A tyrosine lies in a loop of the target, a PqqD family protein from the Terrabacteria group, where it forms a nonpolar patch with a nearby valine and alanine. The binder is a nanobody, numbered sequentially along its chain rather than by an antibody scheme. Every structure and binding outcome here is computed, not measured.

Target sequence: MKIKEGFVLREIAGKAVVIAVGEASKTFHGMINLNSAGKDIWQGVADGLNEDEIAKRLTEIYEVDLETAKEDTHRLVQKMYEAGVVEG

Starting nanobody: QVQLVETGGGLVQAGGSLRLSCAASGNIFKEFSFGWYRQAPGKQRELVAAITTSGSTKYADSVQGRFTISRDNAKNAVYLQMNSLTPEDTAVYFCNAEFPMGGGFGFTLTYWGQGTQVTVSS

Computed backbone of the complex, before any changes:
């Protein structure tokens, strides 16, 4: 899985926002707000990690068990697919 | 692709009514809460009305009793009935959808429409 071309992460006042640029902005008319965990999941996808690798990274950053991290990772990644931001 | 599209704006005389519609595409409707926001020239965007997944509603004080938000899950649409309009209601009106996430690793996905102009003449 990978971030689809034309979707970029921006930080504004400490908040992570995903916006569409270029051709993607013609078909995506909203924005995605991510908290710090969502930003870390996004970055994991951008780094080429799979969901299990991302979840493991989250357990190293946050006080969370692996099963909760996997569930949160899967939930966000599924929403990213549904929004047309992630492909593969 | 997820999209929100507002319709129903236009020019109306003071004391008149308009009904705004927000059509939601994609498979987001029943899991999201919805809201109407407005932004007048030179002002910040403000919440006008909101409706939860269960149908509970909330209104800005300035529109209480005049505006009614509703949702129709079968049509994937959210509506804002605006009655007794005044020139102060002139603004671009935006539809908003939010998917709230709870817990320690909460995250929020938000979608906005492009907006529809409402102009109320005296």
């Amino acid at each position: 899985m990978k971030i689809k071309e034309g979707f970029v992460l921006r930080e504004i006042a400490g908040k992570a926002v995903v916006i569409a640029v270029g051709e993607a902005s013609k078909t995506f008319h909203g924005m995605i707000n991510l908290n710090s965990a969502g930003k870390d999941i996004w970055q994991g996808v951008a780094d080429g990690l799979n969901e299990d690798e991302i979840a493991k990274r989250l357990t190293e950053i946050y006080e969370v068990d692996l099963e909760t991290a996997k569930e949160d990772t899967h939930r966000l990644v599924q929403k990213m697919y549904e929004a047309g931001v992630v492909e593969g | 692709q997820v999209q929100l599209v507002e319709t129903g704006g236009g020019l109306v005389q003071a004391g008149g009514s308009l009904r705004l519609s927000c059509a939601a595409s994609g498979n987001i409707f029943k899991e999201f809460s919805f809201g109407w926001y407005r932004q007048a020239p030179g002002k910040q965007r403000e919440l006008v009305a909101a409706i939860t997944t269960s149908g509970s509603t909330k209104y800005a004080d300035s529109v209480q009793g005049r505006f009614t938000i509703s949702r129709d899950n079968a049509k994937n649409a959210v509506y804002l009935q605006m009655n007794s309009l005044t020139p102060e209601d002139t603004a671009v009106y935006f539809c908003n959808a939010e998917f709230p996430m709870g817990g320690g690793f909460g995250f929020t996905l938000t979608y906005w429409g492009q907006g529809t102009q409402v102009t109320v003449s005296s």

At the start, CDR3 supplies most of the interface. Its F105 rests against target Y62, V64, A37 and D72, while F99, F107, L109 and Y111 meet target K79, L76, I32 and F28, respectively. In CDR1, E31 forms a salt bridge with target K79. Each mutant is made from, and compared with, the best sequence so far, called the working design.

Modeling suggests that with E31→I/F105→M/L109→F/Y111→G, the binder loses affinity. The substitutions remove the charge paired with target K79 and the rings against target Y62 and F28, and add bulk beside target I32. The mutant has no reliable pose, so the loss cannot be traced to any one change.

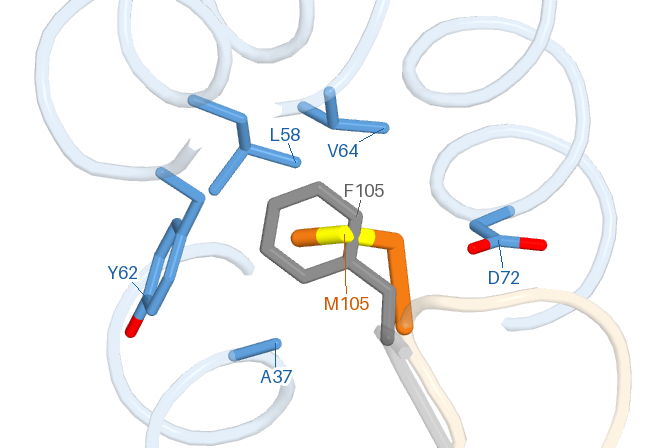
F105→M beside target A37, L58, Y62, V64 and D72, with the old side chain gray, the new one orange and target residues blue. Throughout, dashed lines are the polar contacts of just the one model drawn; the description keeps to bonds found in a majority of the models.

For M101→H, the predicted binding call is weakened relative to the working design. This CDR3 methionine only grazes target R75, and the histidine mutant cannot be placed with confidence. So light a contact does little to explain the loss.

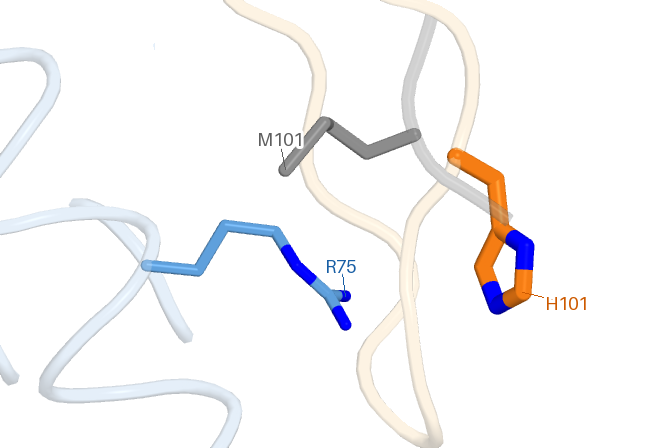
M101→H beside target R75.

Should F99→Y/M101→H/G104→P/Y111→M be made, recognition of the target is expected to improve. Y99 keeps the packing on target K79 and adds a hydrogen bond to it. P104 takes over from binder G106 in making a backbone hydrogen bond to target N35, and may stiffen the loop. M111 lies across target F28, H29 and G30, while H101 finds no lasting partner. No single substitution can be credited, and all four enter the working design.

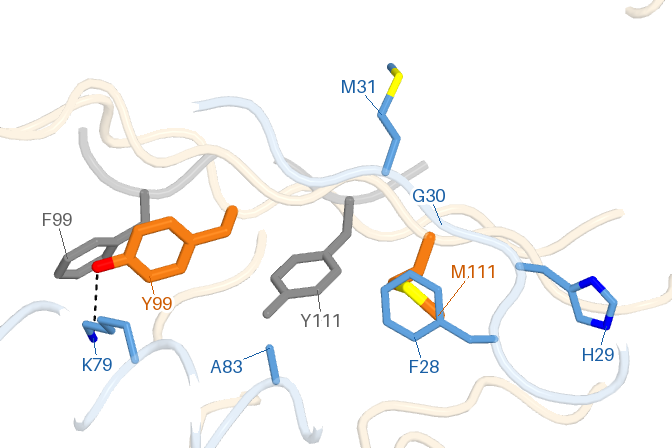
Y111→M and F99→Y with target F28, H29, G30 and K79.

Here G106→Y/F107→I/T108→I/M111→L sharply lowers predicted binding. In the working design, F107 sits among target I32, L34, L76 and K79, and T108 hydrogen-bonds to target N33 through both backbone and side chain. Isoleucine offers neither the ring nor the hydroxyl, which may matter, but the mutant yields no dependable complex to inspect.

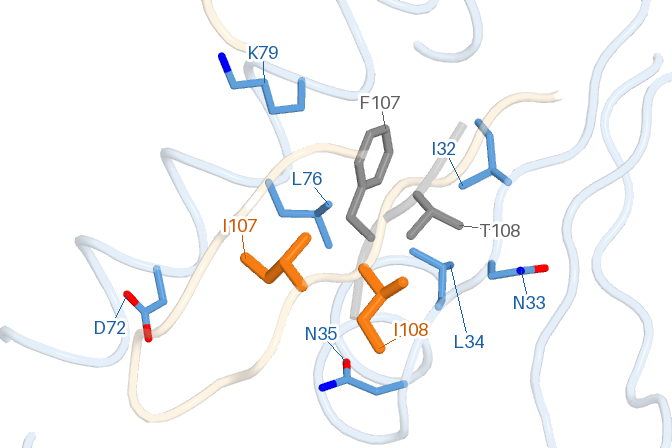
F107→I and T108→I with target I32, N33, L34, L76 and K79.

Bearing F107→W, the binder is predicted to bind less strongly. The larger ring keeps target L76 but trades I32, L34 and K79 for N35 and A37. The pose shifts, and hydrogen bonds from binder P104 and F105 to target N35 disappear, along with that from Y99 to target K79. Tryptophan seems too large for the space phenylalanine occupies.

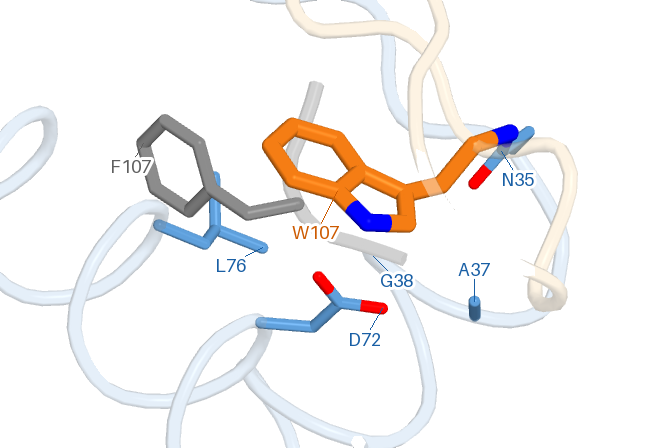
F107→W with target N35, A37, G38, D72 and L76, the old binder overlaid on the new pose.

The next annotation is that Y99→F/F107→L/T108→H/M111→I makes modeled binding far worse. It removes the hydroxyls available to target K79 and N33, and the ring against target I32 and L76. With the mutant's placement uncertain, these remain only candidate causes.

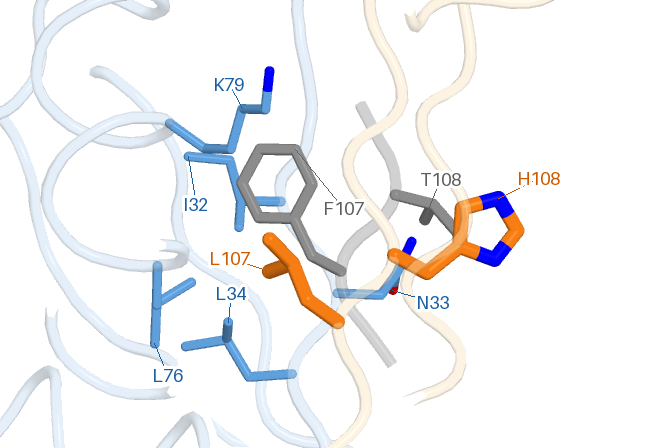
F107→L and T108→H near target I32, N33, L34, L76 and K79.

Modeling suggests that with F32→Y, the binder gains a great deal of affinity. This CDR1 phenylalanine has no consistent target contact, whereas tyrosine hydrogen-bonds to target E82, a helix residue whose carboxylate suits a hydroxyl donor. Binder V2 also engages target E82, and Y99 settles against target R75 while giving up its hydrogen bond to K79. The added hydroxyl plausibly secures this edge of the interface, and Y32 is carried forward.

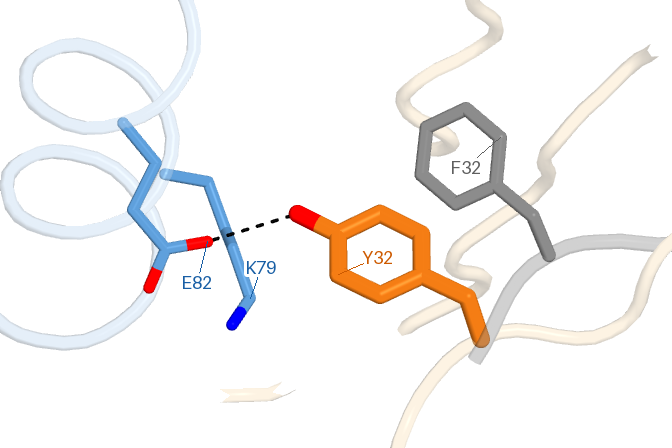
F32→Y beside target K79 and E82.

For I28→L/F105→L/G106→V/F107→V, the computed call is greatly weakened binding. In CDR1, L28 touches target E82 just as isoleucine does. In CDR3, however, L105 no longer reaches target G38, I41 or A69, and V107 lets go of target I32, L34, R75 and K79. The binder shifts and T108 loses its backbone pairing with target N33. The smaller side chains probably underfill the spaces left by the two rings.

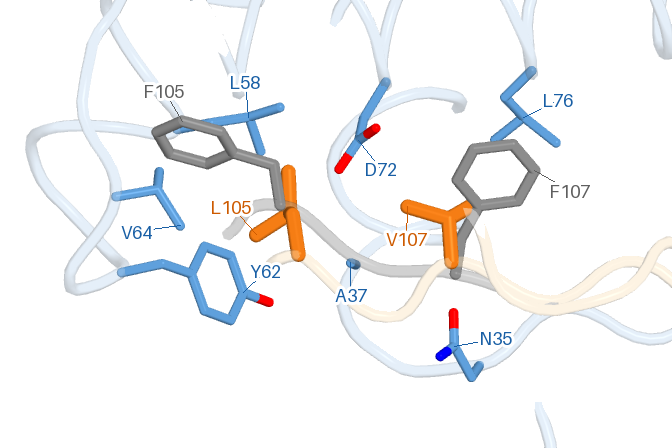
F105→L and F107→V with target A37, L58, Y62, V64, D72 and L76, the old binder overlaid on the new pose.

Should H101→Y be made, recognition is predicted to improve. By this stage H101 hydrogen-bonds to target D72 and leans on R75. Tyrosine keeps both interactions and also packs against D72, so its longer aromatic side chain appears to cover this helix face better. Y101 joins the working design.

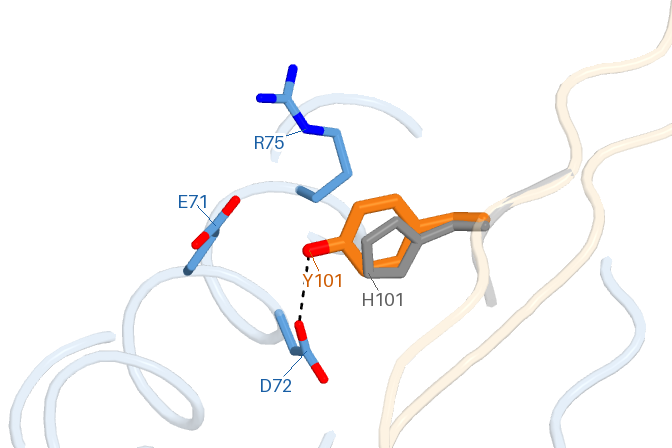
H101→Y beside target E71, D72 and R75.

Here Y99→D/G103→H/F105→L/G106→S lowers expected binding steeply. It takes away the Y99 ring that lies on target R75 and K79, shrinks F105 and replaces two flexible glycines near target N35. Aspartate might seem a match for those basic residues, but this combination gives no trustworthy pose, and its parts cannot be judged separately.

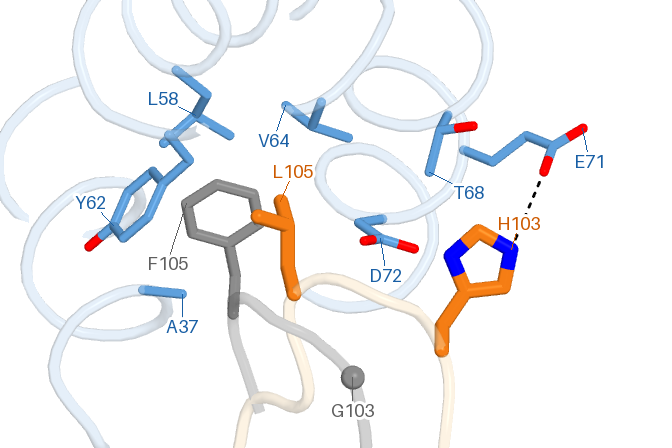
F105→L and G103→H with target A37, L58, Y62, V64, T68 and D72.

Bearing P100→R, the binder has about the same predicted binding strength. Neither residue makes a sustained target contact, so this CDR3 position seems to tolerate the new charge because it is not engaged. Binder Q1 loses a hydrogen bond to target T27, and F105 its contact with target A69, at little apparent cost. The working design keeps P100.

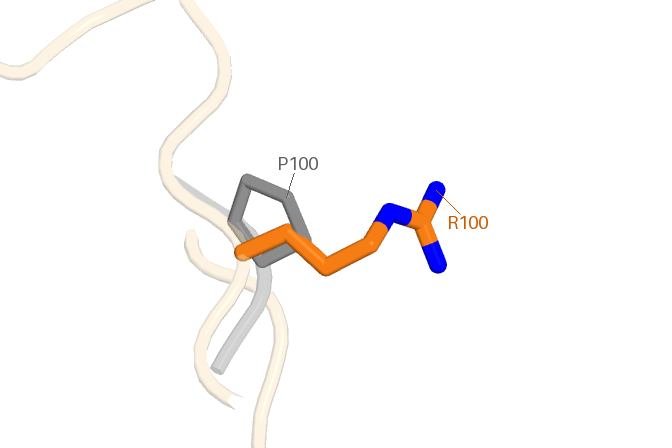
P100→R, with no target residue close enough to be drawn.

The annotation for L109→Y is much worse predicted binding. The leucine fits among target F28, I32 and A83, all nonpolar. A bulkier ring with a polar tip probably suits that space poorly, although the mutant has no credible pose to confirm it.

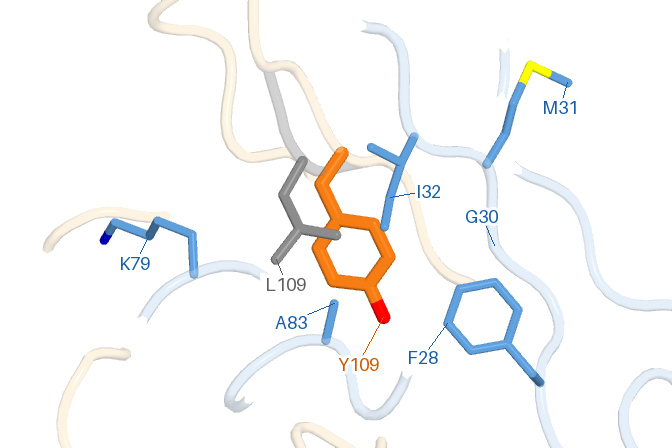
L109→Y with target F28, I32, K79 and A83.

Modeling suggests that with M111→Y, the binder roughly retains its affinity. Methionine now only brushes target F28, H29 and G30, and the restored tyrosine packs against F28. Binder L109 gains contact with target K79, but Q1 and V2 lose hydrogen bonds to target T27 and E82, perhaps offsetting the gains. M111 stays.

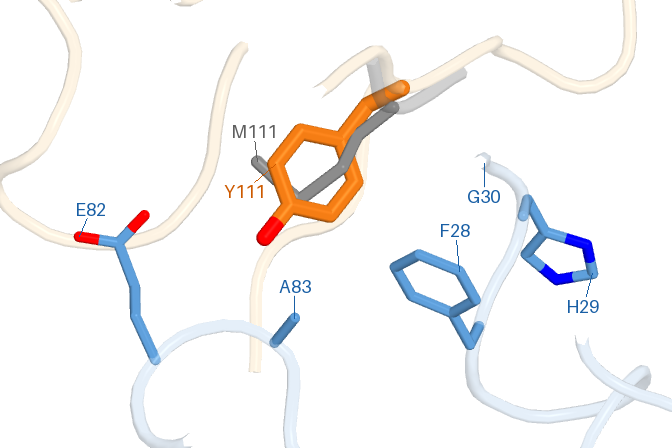
M111→Y near target F28, H29, G30, E82 and A83.

For F105→K, the predicted call is severely weakened binding. The phenylalanine fills a largely nonpolar pocket lined by target A37, G38, I41, L58, Y62, V64 and A69. Burying a charge there would likely be costly, even with target D72 nearby, and no convincing complex emerges for the mutant.

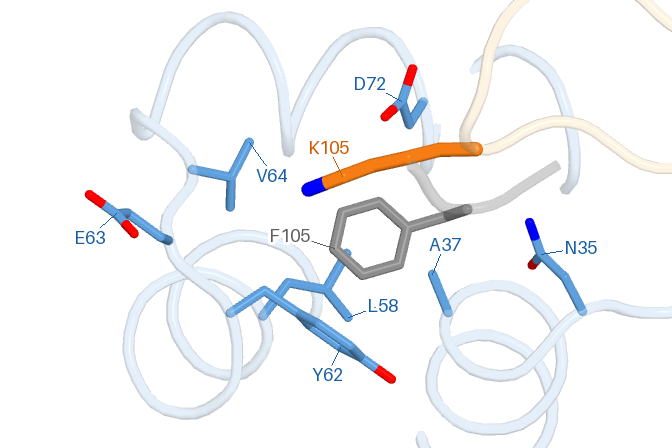
F105→K with target A37, L58, Y62, V64 and D72.

Should Y32→R/Y101→L/G103→D/F107→Y be made, recognition is expected to deteriorate greatly. The tyrosines that hydrogen-bond to target E82 and D72 are both replaced, an acid arrives near D72, and the ring facing target I32, L34 and L76 acquires a polar tip. Any of these could hurt, and the mutant's pose is too uncertain to tell them apart.

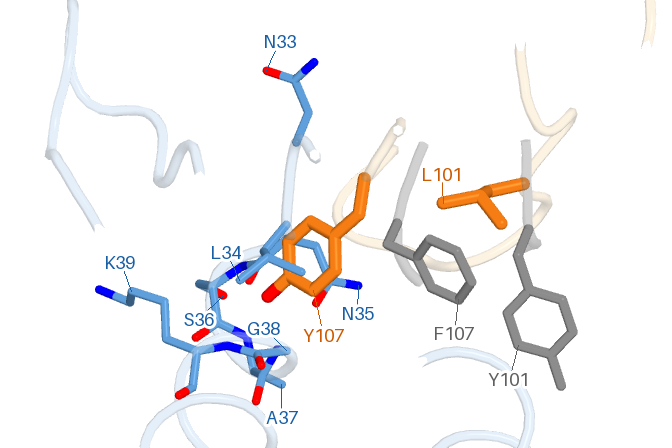
F107→Y and Y101→L with target N33 through K39, the mutant overlaid on the earlier design's pose.

Here Y101→Q lowers modeled binding by a wide margin. Glutamine keeps neither the hydrogen bond to target D72 nor the packing on D72 and R75, and binder V2 also releases target E82. New hydrogen bonds to target N33 and N35 do not compensate. A flexible amide is apparently a poor stand-in for a ring that presents its donor while lying against the helix.

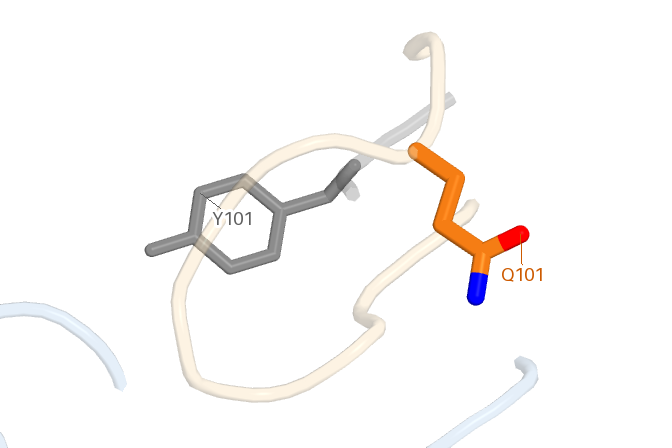
Y101→Q, the old binder overlaid on the new pose, with no target residue near enough to be drawn.

Bearing F105→N/L109→M/T110→Q/M111→I, the binder is predicted to bind far less strongly. N105 touches target Y62 and hydrogen-bonds to D72 but leaves the rest of the pocket unengaged. The backbone at binder position 110 pairs with target N33 instead of M31, suggesting that CDR3 slips along the strand, and binder Y32 loses its bond to target E82. The emptied pocket is a likely contributor, though it is not isolated here.

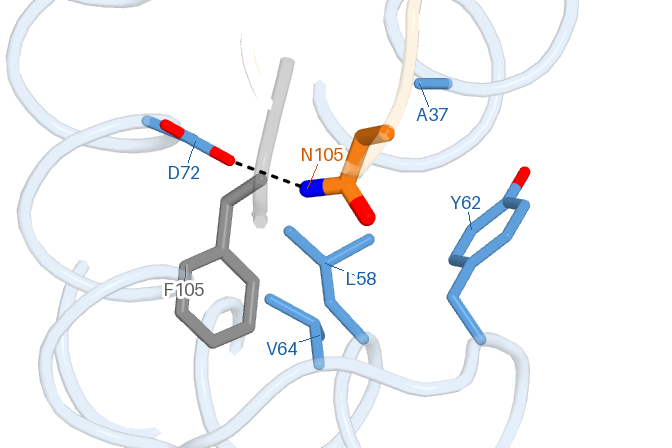
F105→N with target A37, L58, Y62, V64 and D72, the old binder overlaid on the new pose.

The annotation for L109→I is that it makes computed binding worse. Isoleucine keeps target I32 and picks up K79 but loses F28 and A83. Binder V2 stops packing on target E82, and binder Y32 loses its hydrogen bond there. The two side chains are isomers, so the cause is presumably shape, with branching next to the backbone fitting less well.

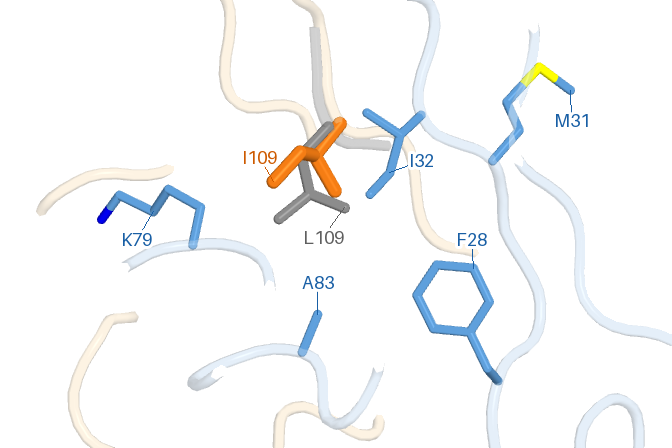
L109→I with target F28, M31, I32, K79 and A83.

The best design overall carries F32→Y/F99→Y/M101→Y/G104→P/Y111→M. It has a confidently modeled interface and is predicted to bind far better than the starting nanobody.

Final sequence: QVQLVETGGGLVQAGGSLRLSCAASGNIFKEYSFGWYRQAPGKQRELVAAITTSGSTKYADSVQGRFTISRDNAKNAVYLQMNSLTPEDTAVYFCNAEYPYGGPFGFTLTMWGQGTQVTVSS

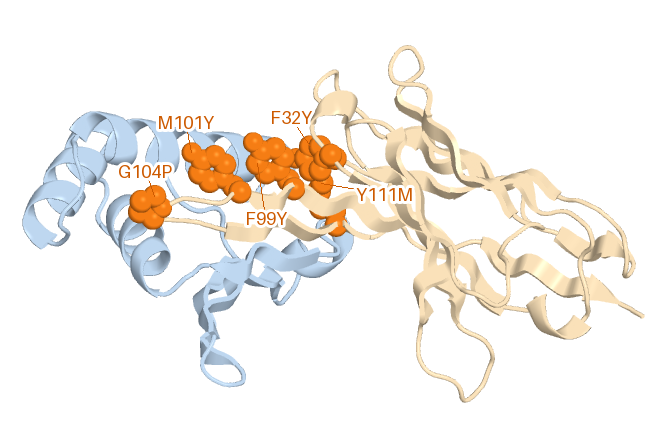
The whole final complex, with the target pale blue, the binder pale orange and the side chains that differ from the start as orange spheres.

The predictions favor a CDR3 that runs along the target's strand, with the backbones of binder G106, T108, T110 and the adjoining framework W112 pairing with target N35, N33, M31 and H29. From that stretch, three nonpolar side chains carry the core. They are phenylalanine at 105 for the pocket at target Y62, phenylalanine at 107 against target I32, L34 and L76, and leucine at 109 among target F28, I32 and A83.

Around this core, the models favor tyrosines facing charged helix residues: binder Y32 to target E82, Y101 to target D72 and R75, and Y99 to target R75 and K79. Single substitutions support the first two, whereas Y99, like P104, arrives only as part of a group. Binder E31 retains its salt bridge with target K79. There is some latitude at binder 100, which accepts arginine, and at 111, where methionine and tyrosine fare about equally. The predictions argue against lysine at 105, tryptophan at 107, tyrosine or isoleucine at 109 and glutamine at 101. On the evidence of combined substitutions only, they also disfavor shrinking either core phenylalanine or replacing G106.